# Editing a minibinder against a bacterial nucleotidyltransferase domain protein

The target is a bacterial nucleotidyltransferase domain-containing protein.

Target sequence: MTKLQTPTTPQPNEEPQASDASLRKVLEKFPEITLAMLFGSVAQGTATASSDLDIAVAARHHLSAEQKMALITALADHTGRPIDLIDLNSIGQPLLSQIVMHGRRVLGSAAAHGELISRHLVEMADFMPLLNRILKERREAWIGK

Starting binder: MKSKKEAAYAILKMLNEVFKIFINVLKQNSENEHDDDKGDTKEDLIEIIIIILIKFRKLIKKLLR

This is the structural model for those sequences.
């Protein structure tokens, strides 16, 4: 009869594998970040060992190159993955759609997440040629042409 | 007015997009809820839905004017 059947030490290499809580702790070291969305293959559970970590962040101000490099380094050190860092404040379609439709929030408030989704909906409305045609026809009818 | 049918179609397409987004947010919670991330996540989901519905209501009003 063995005295002990319990495991020995924790497995230290499991934390880099898309633990949302561990990613959040790294991101919290950068207090300027107001929203972080994980997307891509890691977020969808289809990543391989060689896959990038795709992460999009919004900050109160545009992140400087120095701030981006510090964040990339911290995330790479934590995850062991190459980091693809996206600035949500300067992003457009179709990448915004991918983040909203297939990504998940790791850091930030529900309000910040909802505002990102609202931005996507507005940009979708501007992207719809049918909607734009309807608005043009209303203007022409109003002018009396 | 012929454009009323096209406006209704655009609204329905946007509603479908909103529904897909809500499903994605629900799937994130379902994936993690097996652990312990429960009460706060559901309240956050409700708040996200409310924010989106308020914005979407304003967009629908523009389309229907």
């Amino acid at each position: 009869m063995t005295k002990l059947q319990t495991p020995t030490t924790p497995q230290p290499n499991e934390e880099p594998q898309a633990s949302d809580a561990s990613l959040r702790k790294v991101l919290e070291k950068f207090p300027e970040i107001t929203l972080a969305m994980l997307f891509g293959s890691v977020a969808q559970g289809t990543a391989t060992a060689s896959s990038d970590l795709d992460i999009a962040v919004a900050a109160r101000h545009h992140l400087s190159a120095e701030q981006k490099m510090a964040l990339i380094t911290a995330l790479a050190d934590h995850t062991g993955r190459p980091i693809d860092l996206i600035d949500l404040n300067s992003i457009g379609q179709p990448l915004l759609s991918q983040i909203v439709m297939h990504g998940r929030r790791v850091l930030g408030s529900a309000a910040a997440h909802g505002e990102l989704i609202s931005r996507h909906l507005v940009e979708m409305a501007d992207f719809m040629p049918l909607l734009n045609r309807i608005l043009k026809e209303r203007r022409e009818a109003w002018i009396g042409k | 007015m012929k454009s009323k049918k096209e406006a209704a179609y655009a609204i329905l397409k946007m509603l479908n997009e909103v529904f897909k987004i809500f499903i994605n947010v629900l799937k994130q919670n379902s994936e993690n809820e097996h652990d312990d991330d429960k009460g706060d996540t559901k309240e956050d989901l409700i708040e996200i839905i409310i924010i989106i519905l308020i914005k979407f209501r304003k967009l629908i009003k523009k389309l229907l004017r």

All structures and binding effects here are computed estimates that would need confirming by experiment.

Round 1. The K20Y and I52Q variant shows reduced predicted binding. In the parent, the binder's Lys20 on helix 1 rests against the target's Met101, and Ile52 on helix 2 meets target Ile117. The variant has no reliable placement, so either edit could be responsible.

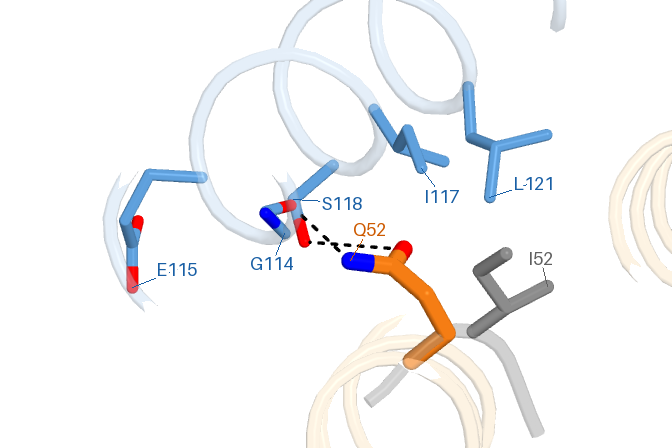
I52Q near target Ile117 and Leu121, with the old side chain gray, the new one orange and target residues blue. Here and below, any dashes link polar atoms that lie close in one sampled model; the text counts only contacts that most of the models share.

Round 2. With D44N and I48A, the binder is predicted to underperform the parent. On helix 2, Asp44 forms a salt bridge with target Arg105, while Ile48 lies against target Ala110 and His113. The edits remove a charge and shrink a hydrophobic side chain, and the model cannot dock the result convincingly.

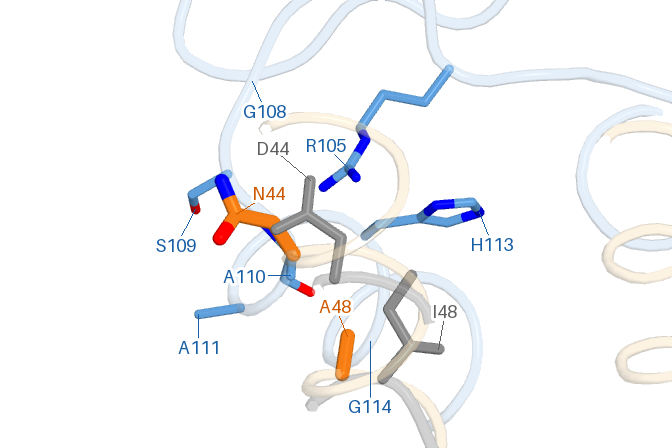
D44N and I48A overlaid on the parent's pose, near target Arg105, Ala110 and His113.

Round 3. Given E6I and I52Q, the binder is predicted to bind worse. Its Glu6 touches target Ile134 but sits near the like-charged Glu137. Removing that repulsion sounds helpful, yet the variant's position is uncertain. Both pairs containing I52Q have lost ground, which casts suspicion on it without isolating it.

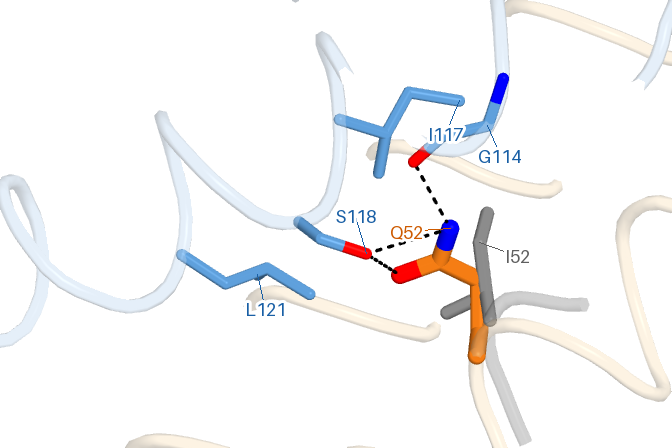
I52Q beside target Gly114, Ile117, Ser118 and Leu121.

Round 4. If D44M and I48N are applied, predicted binding goes down. Methionine cannot pair with target Arg105 as aspartate does, and asparagine brings a polar group to the packing site at target Ala110 and His113. No dependable complex emerges to separate these possible costs.

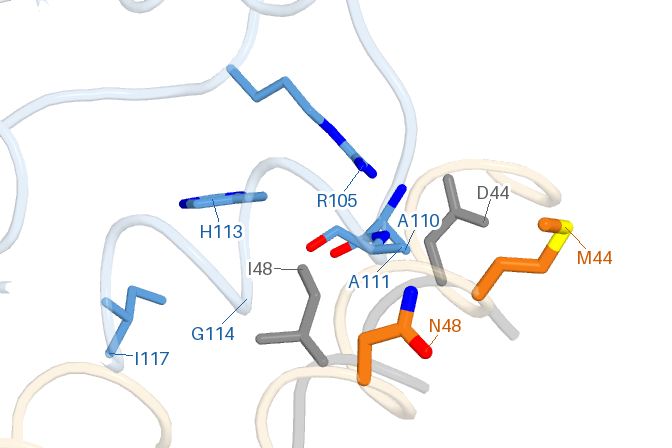
D44M and I48N laid onto the parent's pose, near target Arg105, Ala110 and His113.

Round 5. M14L leaves the binder's predicted hold much tighter. Met14 on helix 1 packs against target Leu121 and Ala125, whereas leucine only grazes them and Met124. The contacts do not explain the gain, though a less flexible hydrophobic side chain may suit this greasy surface. M14L is carried forward.

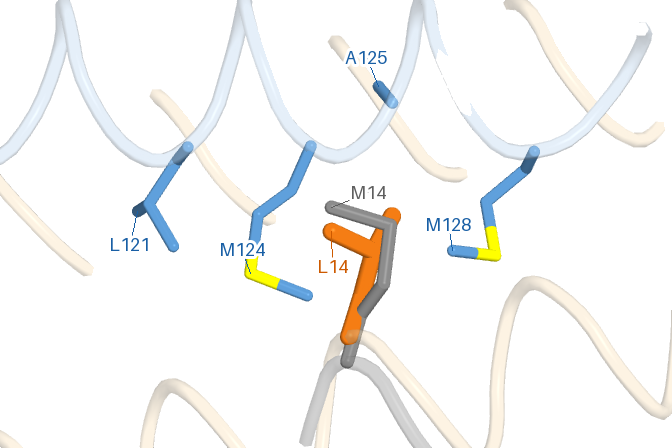
M14L facing target Leu121, Met124 and Ala125.

Round 6. The L14E and K62R variant shows sharply reduced predicted binding. The binder's Lys62, near the end of helix 2, forms a salt bridge with target Asp126, and arginine keeps that positive charge. The variant cannot be placed with confidence, but glutamate beside nonpolar target Leu121, Met124 and Ala125 seems the likelier problem.

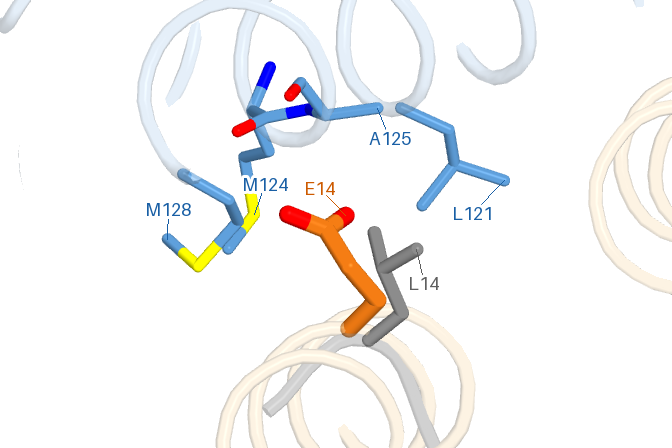
L14E superimposed on the parent's pose, near target Leu121, Met124 and Ala125.

Round 7. With K13E and D44F, the binder falls far below the parent in prediction. Its Lys13 only brushes target Met124, while Asp44 holds the salt bridge to target Arg105. Phenylalanine cannot supply that pairing, but with no trustworthy structure, the charge reversal at 13 may share the blame.

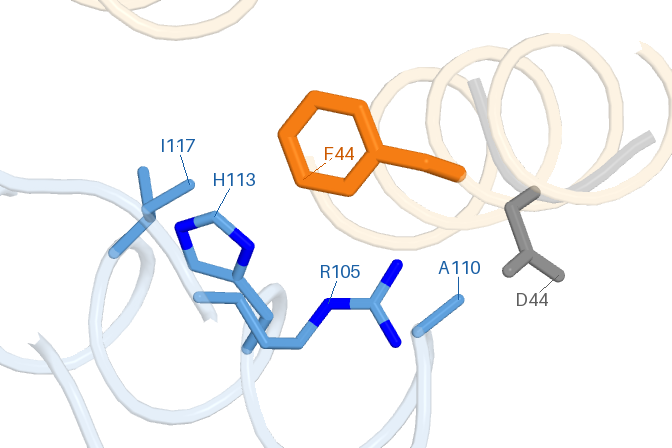
D44F overlaid on the parent's pose, near target Arg105 and Ala110.

Round 8. Given I21E and I51A, the binder is expected to bind much worse. Its Ile21 nestles among target Val100, Met101 and Ile117, and Ile51 covers target Gly114. The model finds no convincing arrangement. Burying a charge in that hydrophobic cluster is probably costly, and alanine may leave a gap over the glycine.

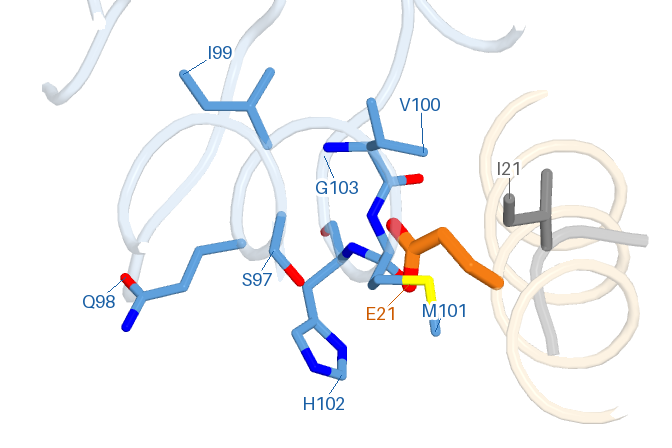
I21E laid onto the parent's pose, near target Val100 and Met101.

Round 9. If K13W is applied, predicted binding drops steeply. Tryptophan packs against target Met124 and Met128, more than lysine manages, and the binder's Tyr9 and Leu63 pick up target Met128 and Ala125, respectively. However, binder Glu17 loses its packing with target Met101 and Met124 and its hydrogen bond to His120. The bulky ring appears to gain contact at a neighbor's expense.

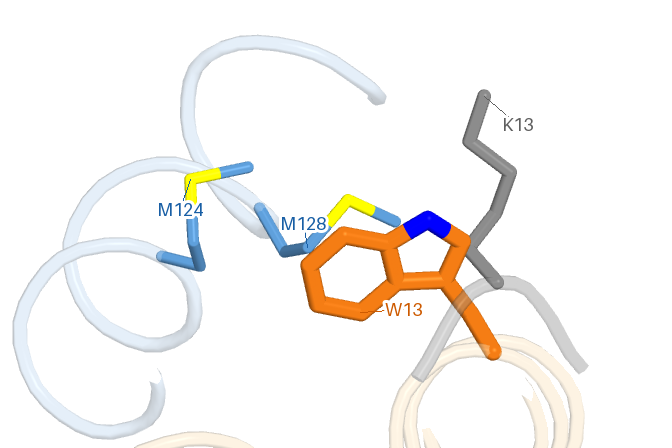
K13W beside target Met124 and Met128.

Round 10. E6D with E47P leaves the predicted hold much looser. The binder's Glu6 has no steady partner in this parent, and aspartate touches target Asn132. On helix 2, Glu47 rests on target Ala110, which proline scarcely reaches. Proline lacks a backbone NH and may distort the helix, though its effect is not isolated.

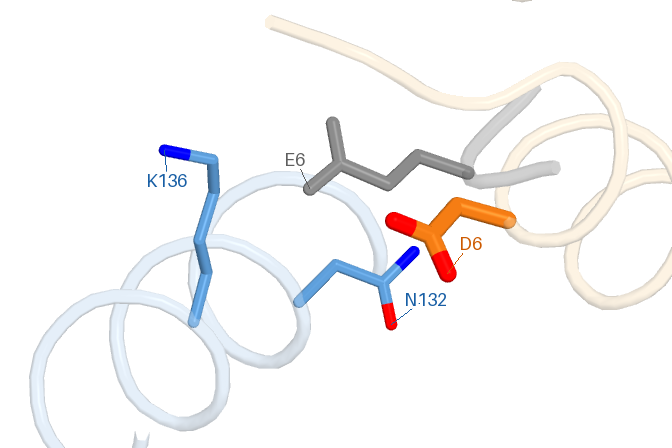
E6D near target Asn132 and Lys136.

Round 11. The E17K variant shows greatly reduced predicted binding. Glu17 on helix 1 lies against target Met101, Leu121 and Met124 and hydrogen-bonds to His120. With lysine, the binder has no credible docking position, suggesting that a positive charge fits poorly in this largely nonpolar spot.

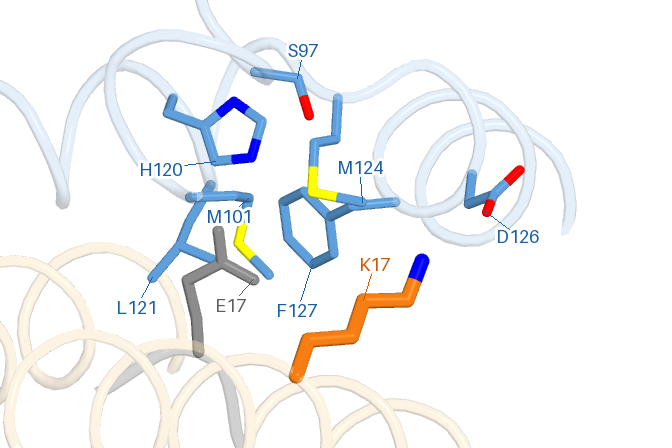
E17K superimposed on the parent's pose, near target Met101, His120, Leu121 and Met124.

Round 12. With E17I and K62R, the binder is predicted to outperform the parent. Ile17 gives up the hydrogen bond to target His120 and the contact with Leu121, but stays against Met101 and Met124. Arg62 retains the salt bridge to target Asp126. A hydrophobic residue plausibly suits the methionines, although either edit could provide the gain. Both are kept.

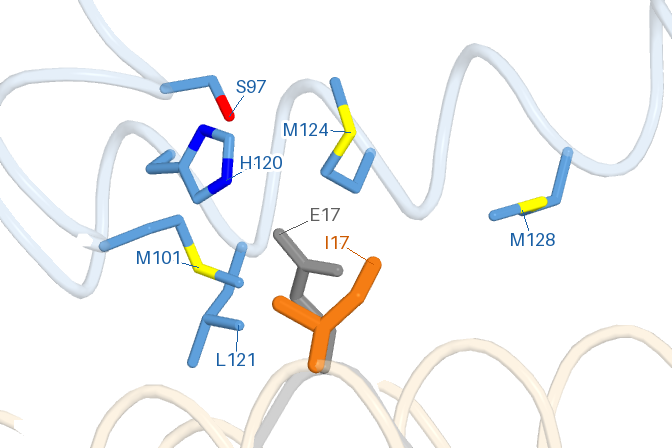
E17I near target Met101, His120 and Met124.

Round 13. Given D44N, the binder is predicted to bind worse. Asparagine still touches target Ala110, but the salt bridge to Arg105 disappears. Since the two side chains have nearly the same shape, this lone edit points to the negative charge as the useful feature.

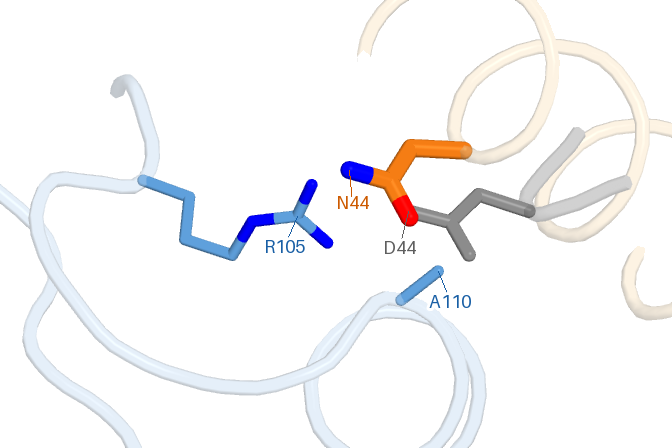
D44N beside target Arg105 and Ala110.

Round 14. If K13Q and Q28N are applied, predicted binding goes up. Gln13 keeps lysine's contact with target Met128 and adds a hydrogen bond to Asn132. The shorter Asn28 still packs against target Arg104 and bonds to the Gly103 backbone, but loses the backbone bond to Arg105. The new hydrogen bond may help, though the edits are not tested apart. Both join the parent.

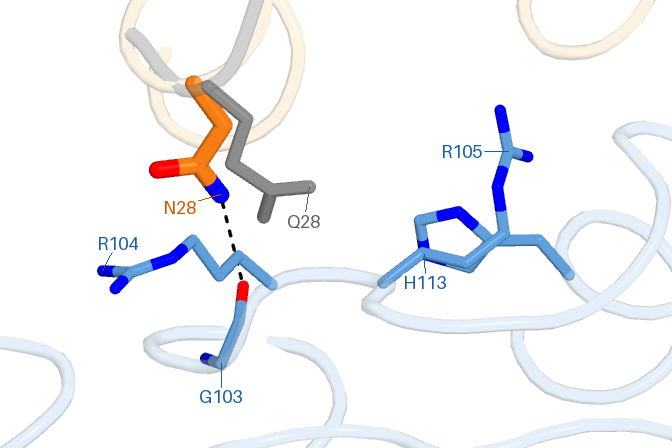
Q28N near target Gly103, Arg104 and Arg105.

Round 15. N24H with I48Q leaves the predicted hold far looser. The binder's Asn24 hydrogen-bonds to the backbone of target Met101 and Gly103 and touches His102, a geometry that a histidine ring may not reproduce. Glutamine also makes position 48 polar opposite target Ala110 and His113. The variant's placement is too uncertain to apportion the loss.

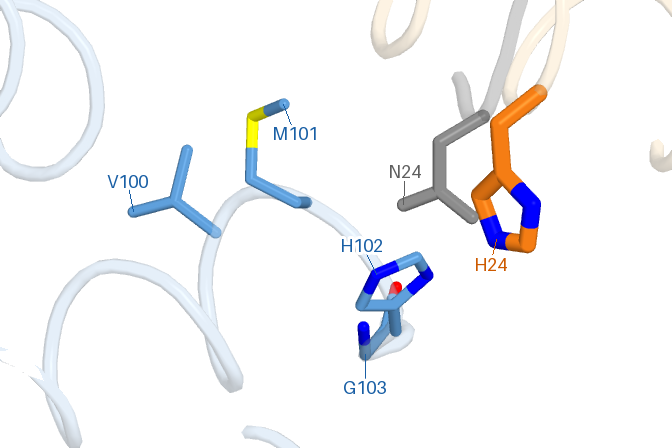
N24H overlaid on the parent's pose, near target Met101, His102 and Gly103.

Round 16. The I48A variant shows much weaker predicted binding. Alanine loses target His113 and only skims Ala110. The binder's Leu14 and Ile51 gain contacts with target Ala125 and Ala111, respectively, without making up the difference. Isoleucine's hydrophobic bulk seems important, consistent with the losses in pairs that put alanine, asparagine or glutamine here.

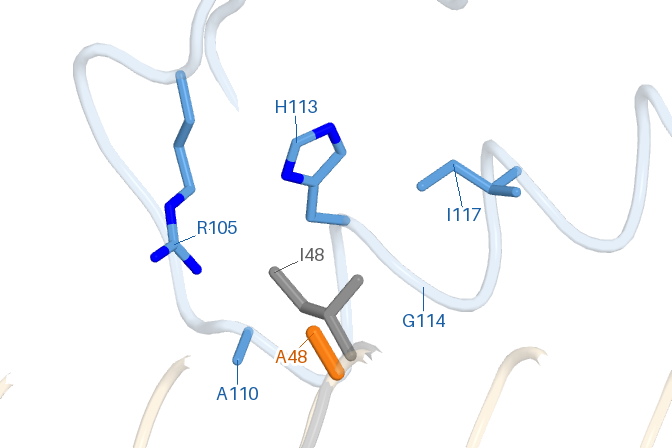
I48A near target Ala110 and His113.

Round 17. With Y9K and I52T, the binder is predicted to perform about like the parent. Lys9 touches target Asn132 as tyrosine does, Thr52 keeps the contact with target Ile117, and binder Glu47 picks up target Ala111. Threonine's branched shape may let it stand in for isoleucine, though the edits could also offset each other. The parent stays.

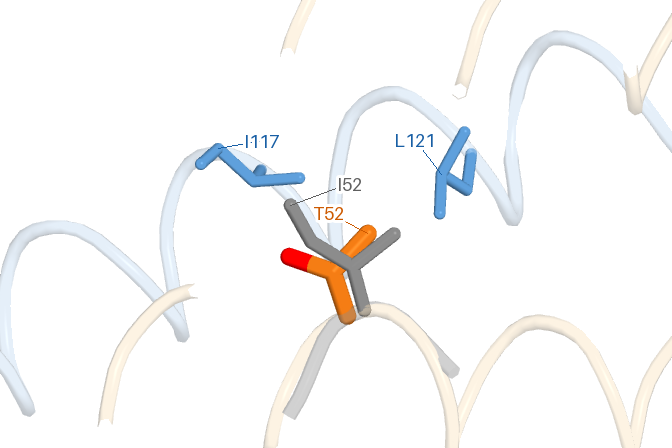
I52T beside target Ile117 and Leu121.

The best design overall comes from round 14 and carries K13Q, M14L, E17I, Q28N and K62R. It is predicted to bind far better than the starting binder, with a confidently modelled interface.

Final binder: MKSKKEAAYAILQLLNIVFKIFINVLKNNSENEHDDDKGDTKEDLIEIIIIILIKFRKLIKRLLR

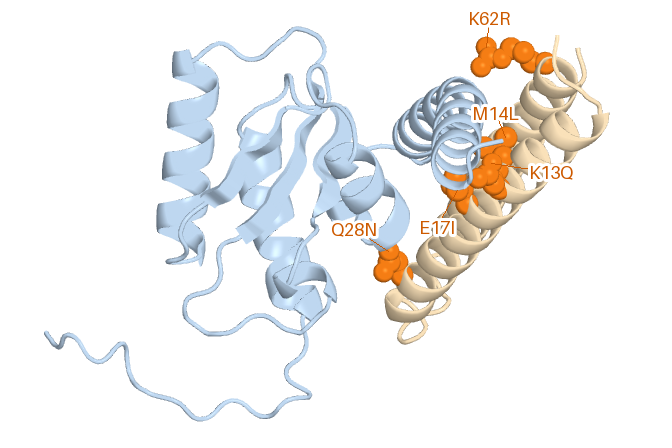
The final complex, with the target pale blue, the binder pale orange and side chains that differ from the start shown as orange spheres.

The predictions favor a hydrophobic center on the binder. Leu14 and Val18 meet target Leu121, Ile17 meets Met101 and Met124, and Ile21 sits among Val100, Met101 and Ile117. Helix 2 adds Ile48 against target Ala110 and His113, Ile51 over Gly114, and Leu59 against Leu121, Val122 and Ala125. Single edits support leucine over methionine at 14 and isoleucine over alanine at 48.

Around that center, the models favor matched polar partners. The best supported is a negative charge at binder position 44 for target Arg105. The binder's Arg62 pairs with target Asp126 and its Glu6 with Lys136, while its amides Gln13, Asn24 and Asn28 hydrogen-bond to target Asn132 or the backbone at Met101 and Gly103.

The predictions argue against tryptophan at 13, lysine at 17, losing the charge at 44 and trimming 48 to alanine. With less certainty, because these edits come in pairs, they also discourage glutamate at 14 or 21, histidine at 24, proline at 47, polar residues at 48 and glutamine at 52.